# Mutating a minibinder against a Brix domain-containing protein

The target is a Brix domain-containing protein, or possibly one domain of it, and the binder is a 90-residue helical miniprotein.

Target sequence: MNVKHLSISNYQDIQKISSSVKIIHLRKFASIKLIKKILKKNSGIEKISLSKYVYTRSNSHVFDFIEDNDIEVSIRNKGPGRPNLLETIRI

Starting binder: SSEELVRVVAELLRGVAEEFGLSERHARRIARRFAIDVMVGMPGEEVLASAARLYKRYAGASDEEARRFKEAVRPVYEEFLAYYRREFGQ

Structure prediction before any mutation:
Amino acid sequence: MNVKHLSISNYQDIQKISSSVKIIHLRKFASIKLIKKILKKNSGIEKISLSKYVYTRSNSHVFDFIEDNDIEVSIRNKGPGRPNLLETIRI
Amino acid sequence: SSEELVRVVAELLRGVAEEFGLSERHARRIARRFAIDVMVGMPGEEVLASAARLYKRYAGASDEEARRFKEAVRPVYEEFLAYYRREFGQ
Repeated sequence: MNVKHLSISNYQDIQKISSSVKIIHLRKFASIKLIKKILKKNSGIEKISLSKYVYTRSNSHVFDFIEDNDIEVSIRNKGPGRPNLLETIRI
Repeated sequence: SSEELVRVVAELLRGVAEEFGLSERHARRIARRFAIDVMVGMPGEEVLASAARLYKRYAGASDEEARRFKEAVRPVYEEFLAYYRREFGQ
């Protein structure tokens, strides 16, 4: 079990979600449709993080939906885990 | 840091949450949304409106009960905003 965090940018990235993933970072957008697809792939997600920019652009009812599913919402400007570039990954 | 902010809001909100019959779980969710909204710079009336909307959702409350909750939370918002500005600069 190697990855507890995963960043996703689109619906295609949902294929990368394994059962060990607990935290999802949304890089581009948040929608109820996207959250439903994530949860269908792994119902054990505990936290969804996103940037200030994505949060403020999103319909607040998306976050109501996330919280109704007992998933914590958090703000981070960088995704948990590794970015796609030259950043060192910890934990 | 965001968890510290959530704890502060949760403590400030505790009396209102008890008065309005919110479970500890629902009160923590409102506190988290509240802390995030302040941290991202959401206008104060929008922060309060979101808190009231969540209360209405969790408690099955009427619009009038949600309005009462909003007004009860307003001093909590003012106190937390003052704390946040003091601790993190404007």

The target site combines a largely hydrophobic patch (Y55, V73 and I75, bordered by K52 and T56) with an acidic stretch (D64, E67, D68, D70 and E72). Helix 2 of the binder lays I36, M39 and V40 on the patch, while R25, R29, R32 and R33 form salt bridges with the acids, joined by R53 and R57 from helix 3.

All structures and outcomes here are computed, not measured in an assay. Each mutant is compared with the incumbent, the best design so far.

## 1. S1M/I36F/V40L

S1M/I36F/V40L appears to impair predicted binding. In the incumbent, I36 and V40 both rest on target Y55 and I75, while S1 has no lasting contact. The mutant cannot be placed reliably. Larger side chains may crowd the patch, but the mutations cannot be judged separately.

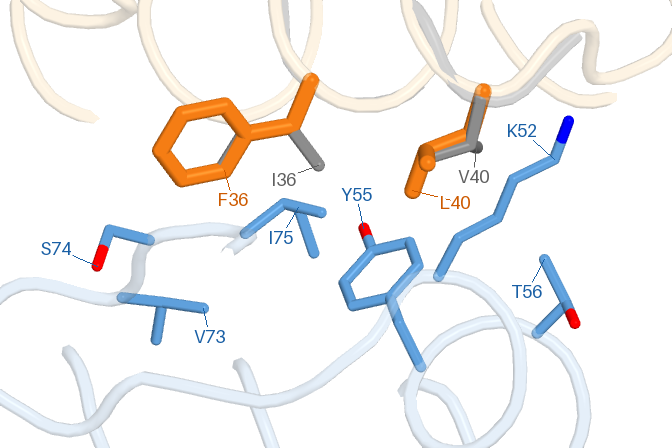
V40L and I36F overlaid on the incumbent's pose near target Y55, V73 and I75, with old side chains gray, new ones orange and target residues blue. Dashes in these pictures mark polar contacts in a single prediction; the description keeps to bonds found in a majority of the models.

## 2. R33P/I36V/R53H

For predicted binding, R33P/I36V/R53H is highly detrimental. The incumbent's R33 and R53 both pair with target D64, R33 also reaches E67, and I36 covers the hydrophobic patch. No dependable pose emerges, plausibly because positive charge is lost and proline disturbs helix 2.

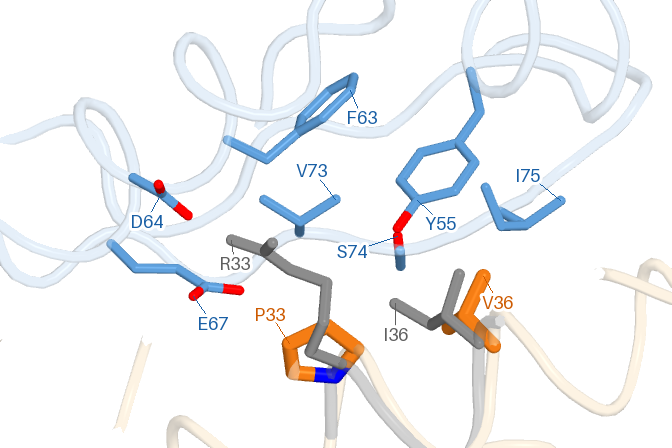
R33P and I36V overlaid on the incumbent's pose near target Y55, D64, E67 and I75.

## 3. R32P/M39L/R53S

For R32P/M39L/R53S, we'd expect binding on par with the incumbent's, so the starting design stays. The binder shifts: position 32 trades target E72 for I91, position 39 trades I75 for target L85 and L86, and position 53 lets go of S60, H61 and D64. The new hydrophobic contacts may offset the losses, so this tie says little about what the original pose tolerates.

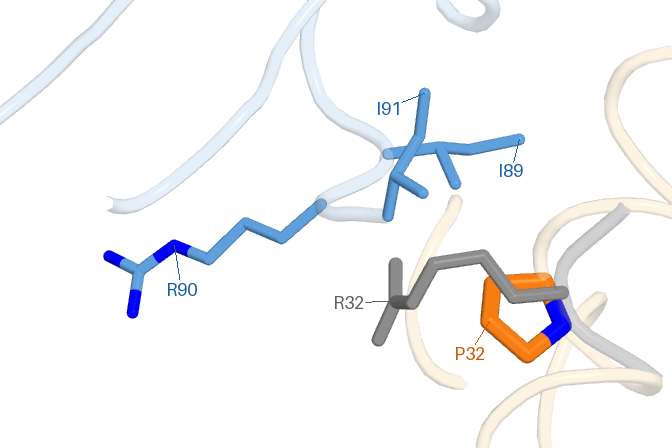
R32P near target I89, R90 and I91, with the incumbent overlaid on the new pose.

## 4. R32D/I36Y/R53S

R32D/I36Y/R53S appears to impair modelled binding severely. It removes the arginines paired with target E72 and D64 and enlarges a side chain on the hydrophobic patch. Repulsion and crowding are both possible, though the mutant's placement is too uncertain to show either.

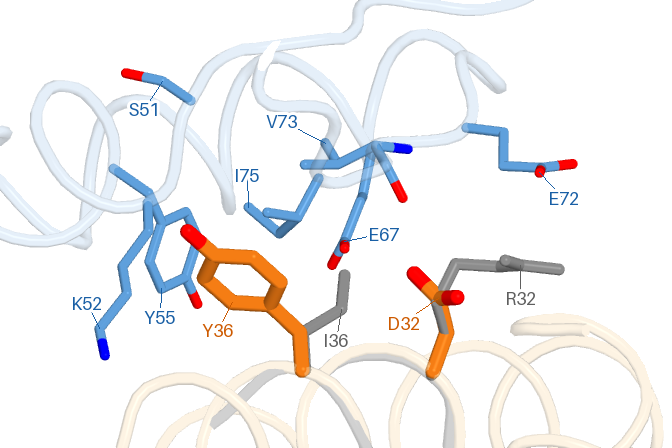
I36Y and R32D overlaid on the incumbent's pose near target Y55, E72, V73 and I75.

## 5. R29N/D37A/R53L

For binding, R29N/D37A/R53L is predicted to be detrimental. In the incumbent, R29 holds target D70 and the E67 backbone, D37 hydrogen-bonds to target Y55, and R53 pairs with D64. The replacements cannot form salt bridges, and alanine has no polar side chain, which may explain why no clear binding mode emerges.

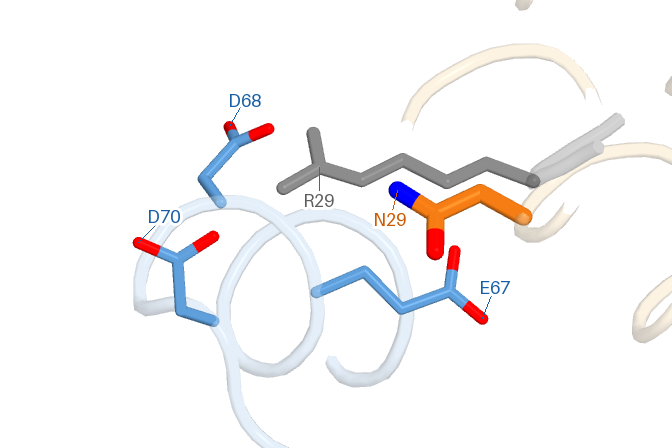
R29N beside target E67, D68 and D70.

## 6. V40E/R53H/Y58V

For V40E/R53H/Y58V, we'd expect much weaker binding than the incumbent's. Binder V40 nestles among target K52, Y55, T56 and I75, where a carboxylate would probably be costly to bury. The mutant also gives up the arginine facing target D64 and a tyrosine that grazes E67. With its pose unresolved, the blame cannot be apportioned.

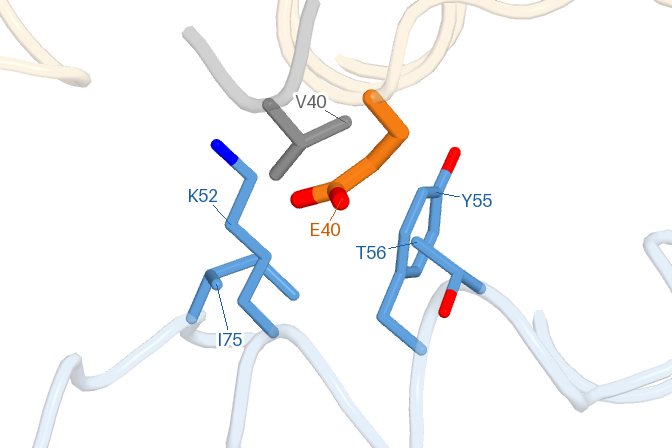
V40E among target K52, Y55, T56 and I75.

## 7. R33D

R33D appears to impair predicted binding greatly. From helix 2, R33 pairs with target D64 and E67, lies against F63 and hydrogen-bonds to its backbone. Aspartate is shorter and presumably repelled by those acids, and the mutant finds no convincing pose. This single mutation shows that position 33 is sensitive in its own right.

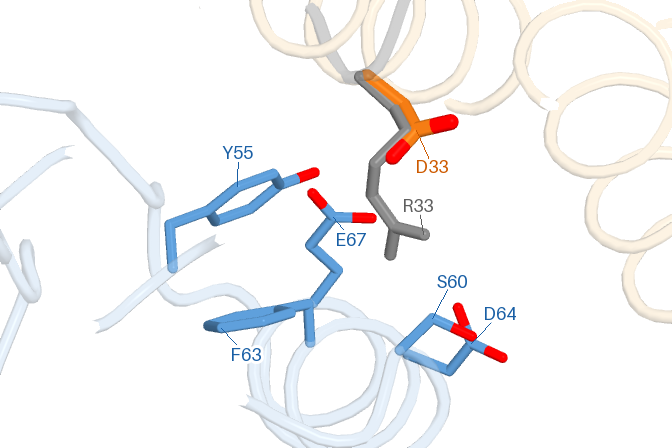
R33D overlaid on the incumbent's pose near target F63, D64 and E67.

## 8. S2L

For predicted binding, S2L is beneficial, and it is carried forward. Serine at this helix 1 position has no stable contact, whereas leucine brushes target V73. Binder R32 also gains a hydrogen bond to the V73 backbone, so the benefit may come from better seating against the target's strand.

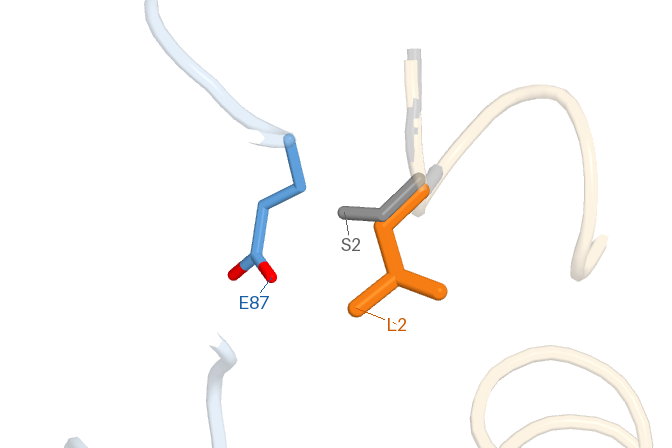
S2L with target E87, the earlier binder overlaid on the new pose.

## 9. S50E

For S50E, we'd expect stronger binding than the incumbent's, and it joins S2L. In helix 3, a serine that skims target S60 becomes a glutamate near target D64, a like-charge pairing that does not explain the gain. The benefit may be indirect: binder L2, R29 and R57 now lie against target S74, E67 and D64 respectively, although R53 loses its packing with H61.

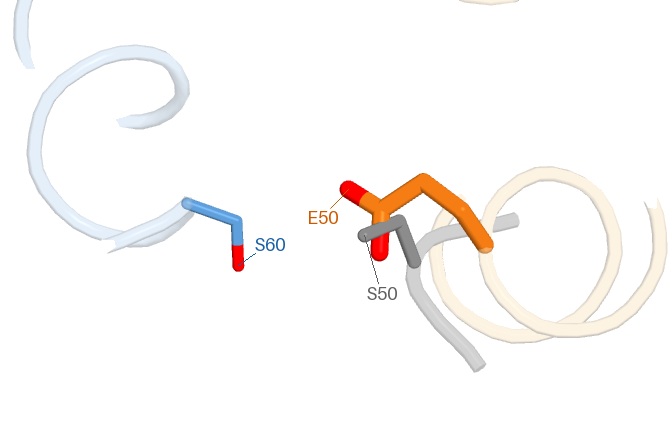
S50E beside target S60.

## 10. L54R

L54R appears to leave predicted binding about unchanged and is set aside. Leucine in helix 3 scarcely reaches target D64, while arginine forms salt bridges with D64 and E67. However, the pose moves and binder R57 loses its own bridge to D64, suggesting that one interaction is exchanged for another.

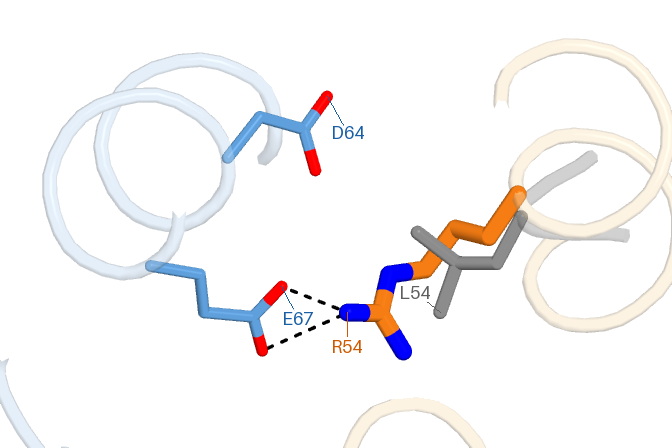
L54R beside target D64 and E67.

## 11. Y84L

For modelled binding, Y84L is neutral, so the incumbent stands. The helix 4 tyrosine leans on target I89, and leucine keeps no regular contact. This packing, outside the main site, seems to contribute little.

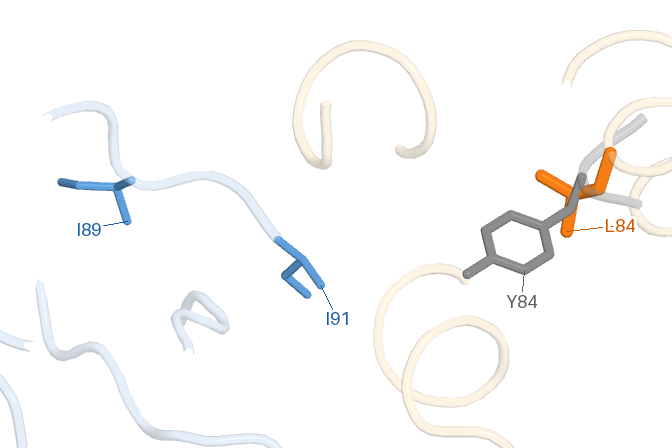
Y84L near target I89 and I91.

## 12. F88Y

For F88Y, we'd expect binding similar to the incumbent's, which is retained. The aromatic ring, also in helix 4, moves from target I89 to I91, apparently an even trade between hydrophobic partners.

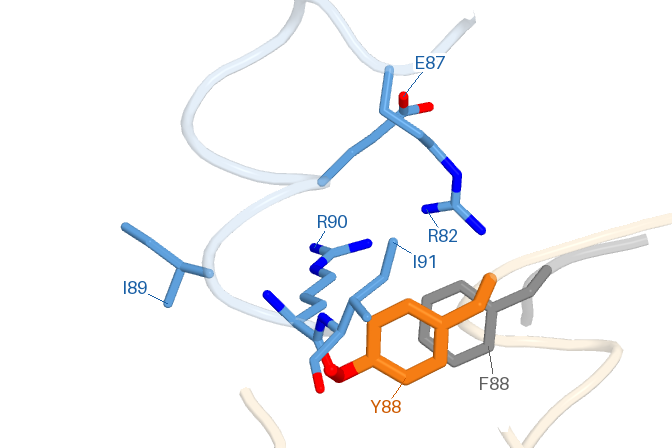
F88Y near target R82, E87, I89, R90 and I91.

## 13. L5D/R29K/R57V

L5D/R29K/R57V appears to weaken predicted binding sharply. Binder R29 engages target E67 and D70, but in the shifted pose lysine pairs with D68 instead. Position 57 loses its salt bridges to D64 and D68, and position 5 its faint contact with I89. Binder R53 gains a hydrogen bond to target H61 while Y58 loses one to E67. A poorer hold on the acidic stretch is a likely contributor.

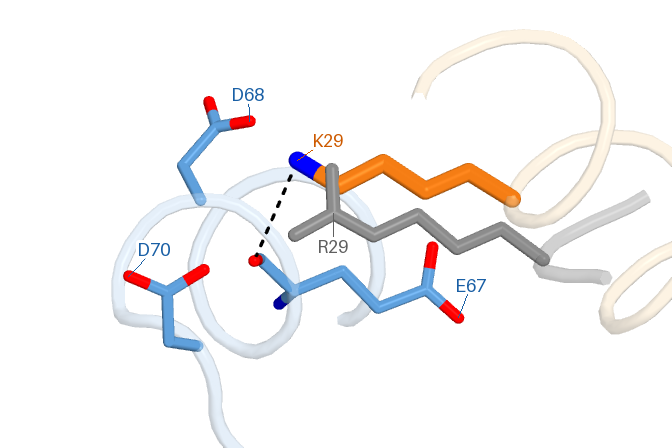
R29K beside target E67, D68 and D70.

## 14. R32I/R33Q/E50D

For computed binding, R32I/R33Q/E50D is strongly detrimental. Neutral residues replace the arginines paired with target E72, D64 and E67, while position 50, near D64 in the incumbent, stays acidic. No trustworthy pose results. Lost charge complementarity is a reasonable inference, consistent with R33D.

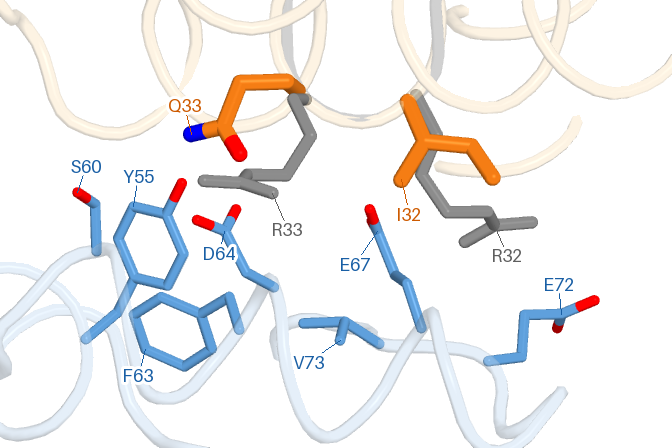
R33Q and R32I overlaid on the incumbent's pose near target D64, E67, E72 and V73.

## 15. R25K/L54R/F88Y

For R25K/L54R/F88Y, we'd expect stronger binding than the incumbent's, and all three are carried forward. Binder K25 preserves the salt bridge to target D70, R54 only grazes D64, and Y88 leaves I89 without finding a new partner. Binder E50 is no longer close to target D64, which may relieve repulsion. L54R and F88Y are each neutral alone, but R25K is never isolated, so the credit belongs to the combination.

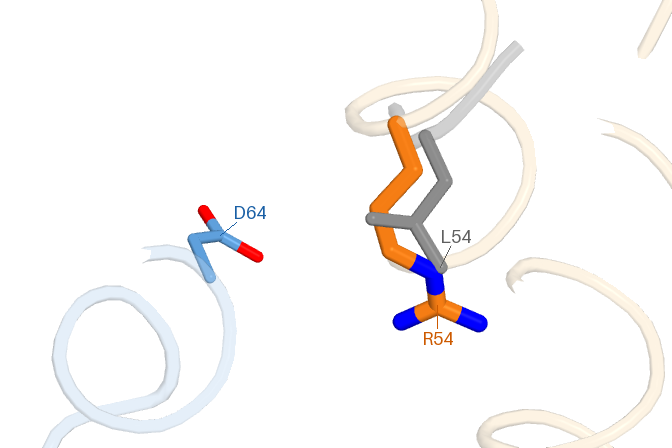
L54R beside target D64.

## 16. L2I/R32D/Y58E

L2I/R32D/Y58E appears to impair predicted binding drastically. Position 2 leaves target S74, position 32 loses E72 and the V73 backbone, and the new E58 sits near the like-charged target E67. The binder shifts, and its I36 parts from V73. Release of the strand and added repulsion could both contribute.

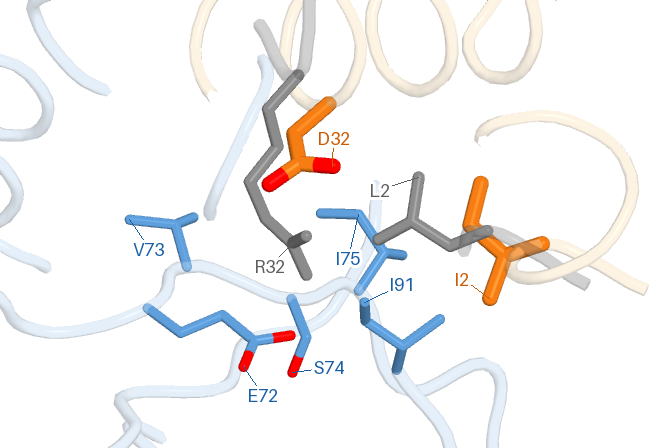
L2I and R32D with target E72, V73, S74 and I75.

## 17. R32G/D37H/M39A

For binding, R32G/D37H/M39A is predicted to be very detrimental. Histidine keeps the hydrogen bond to target Y55 and adds packing there, but glycine abandons E72 and V73, and alanine gives up I75 for a glancing contact with K52. Binder L2 and V40 also lose target S74 and Y55 respectively. The smaller side chains probably loosen the hold on the strand, though histidine may share the blame.

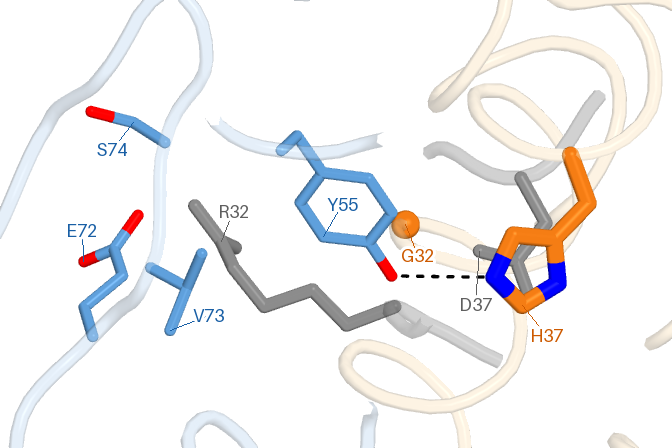
R32G and D37H near target Y55, E72, V73 and S74.

## 18. E50R

For E50R, we'd expect far weaker binding than the incumbent's. Binder E50 now hydrogen-bonds to target S60, whereas arginine merely skims Y55 and S60. Glutamate has outperformed both serine and arginine here, perhaps because it combines reach with the ability to accept a hydrogen bond. An acidic site does not reward positive charge everywhere.

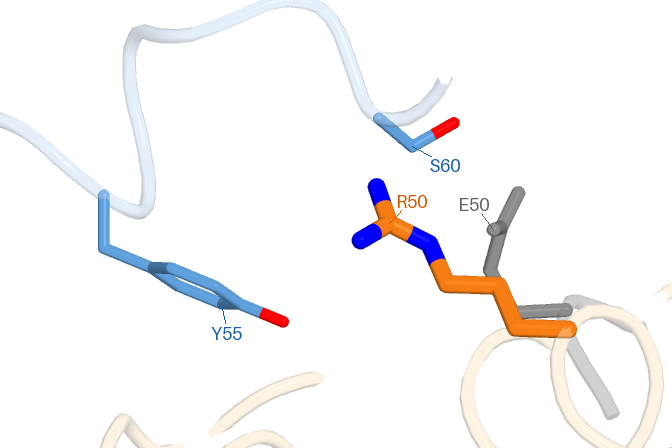
E50R near target Y55 and S60.

## 19. L81I

L81I appears to have no effect on predicted binding and is not kept. The pose shifts, but neither side chain at this helix 4 position makes lasting contact with the target, which fits a neutral result.

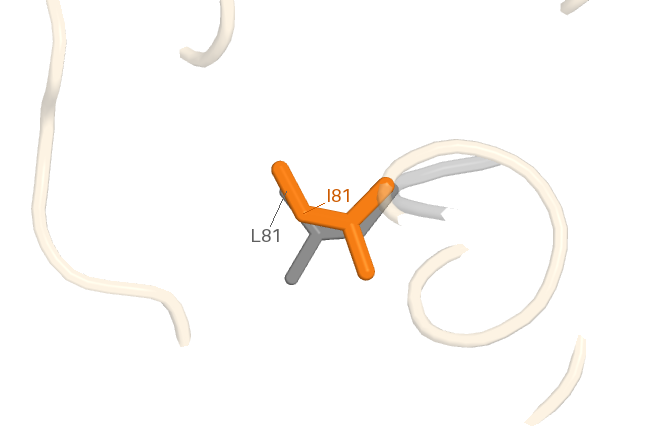
L81I, with no target residue near enough to draw.

## What the predictions favor

The best design is S2L/R25K/S50E/L54R/F88Y. It is predicted to bind far better than the start, and its interface is modelled with confidence.

Final binder: SLEELVRVVAELLRGVAEEFGLSEKHARRIARRFAIDVMVGMPGEEVLAEAARRYKRYAGASDEEARRFKEAVRPVYEEFLAYYRREYGQ

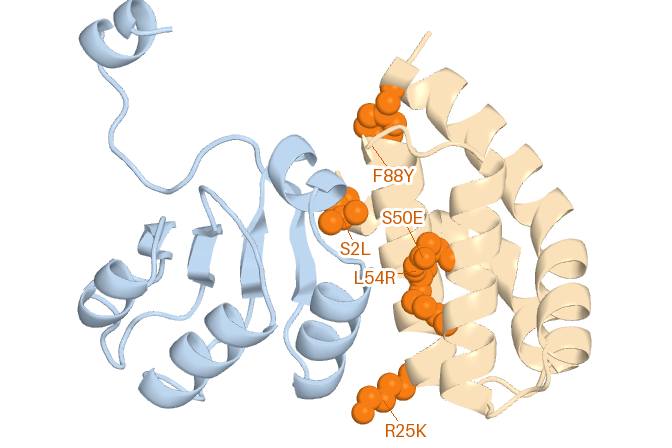
The final complex, with the target pale blue, the binder pale orange and side chains that differ from the start as orange spheres.

The predictions favor long, positively charged side chains along the target's acidic stretch. Binder K25 and R29 meet D70, R32 meets E72 and the V73 backbone, R33 spans D64 and E67, and R53 and R57 pair with D64 and D68 respectively. The evidence is most direct for R33, since the others change only in combinations.

On the target's Y55, V73 and I75 patch, the favored design keeps medium-sized hydrophobic residues at binder I36, M39 and V40, with D37 hydrogen-bonding to Y55. At the edges, single mutations support leucine at position 2, which ends up against target S74, and glutamate at position 50, which ends up bonded to target S60. The helix 4 mutations matter little on their own.

The predictions argue directly against aspartate at binder position 33 and arginine at 50. Less directly, they discourage acids at 32, 40 or 58, aromatic rings at 36, and stripping away the arginines that face the target's acids.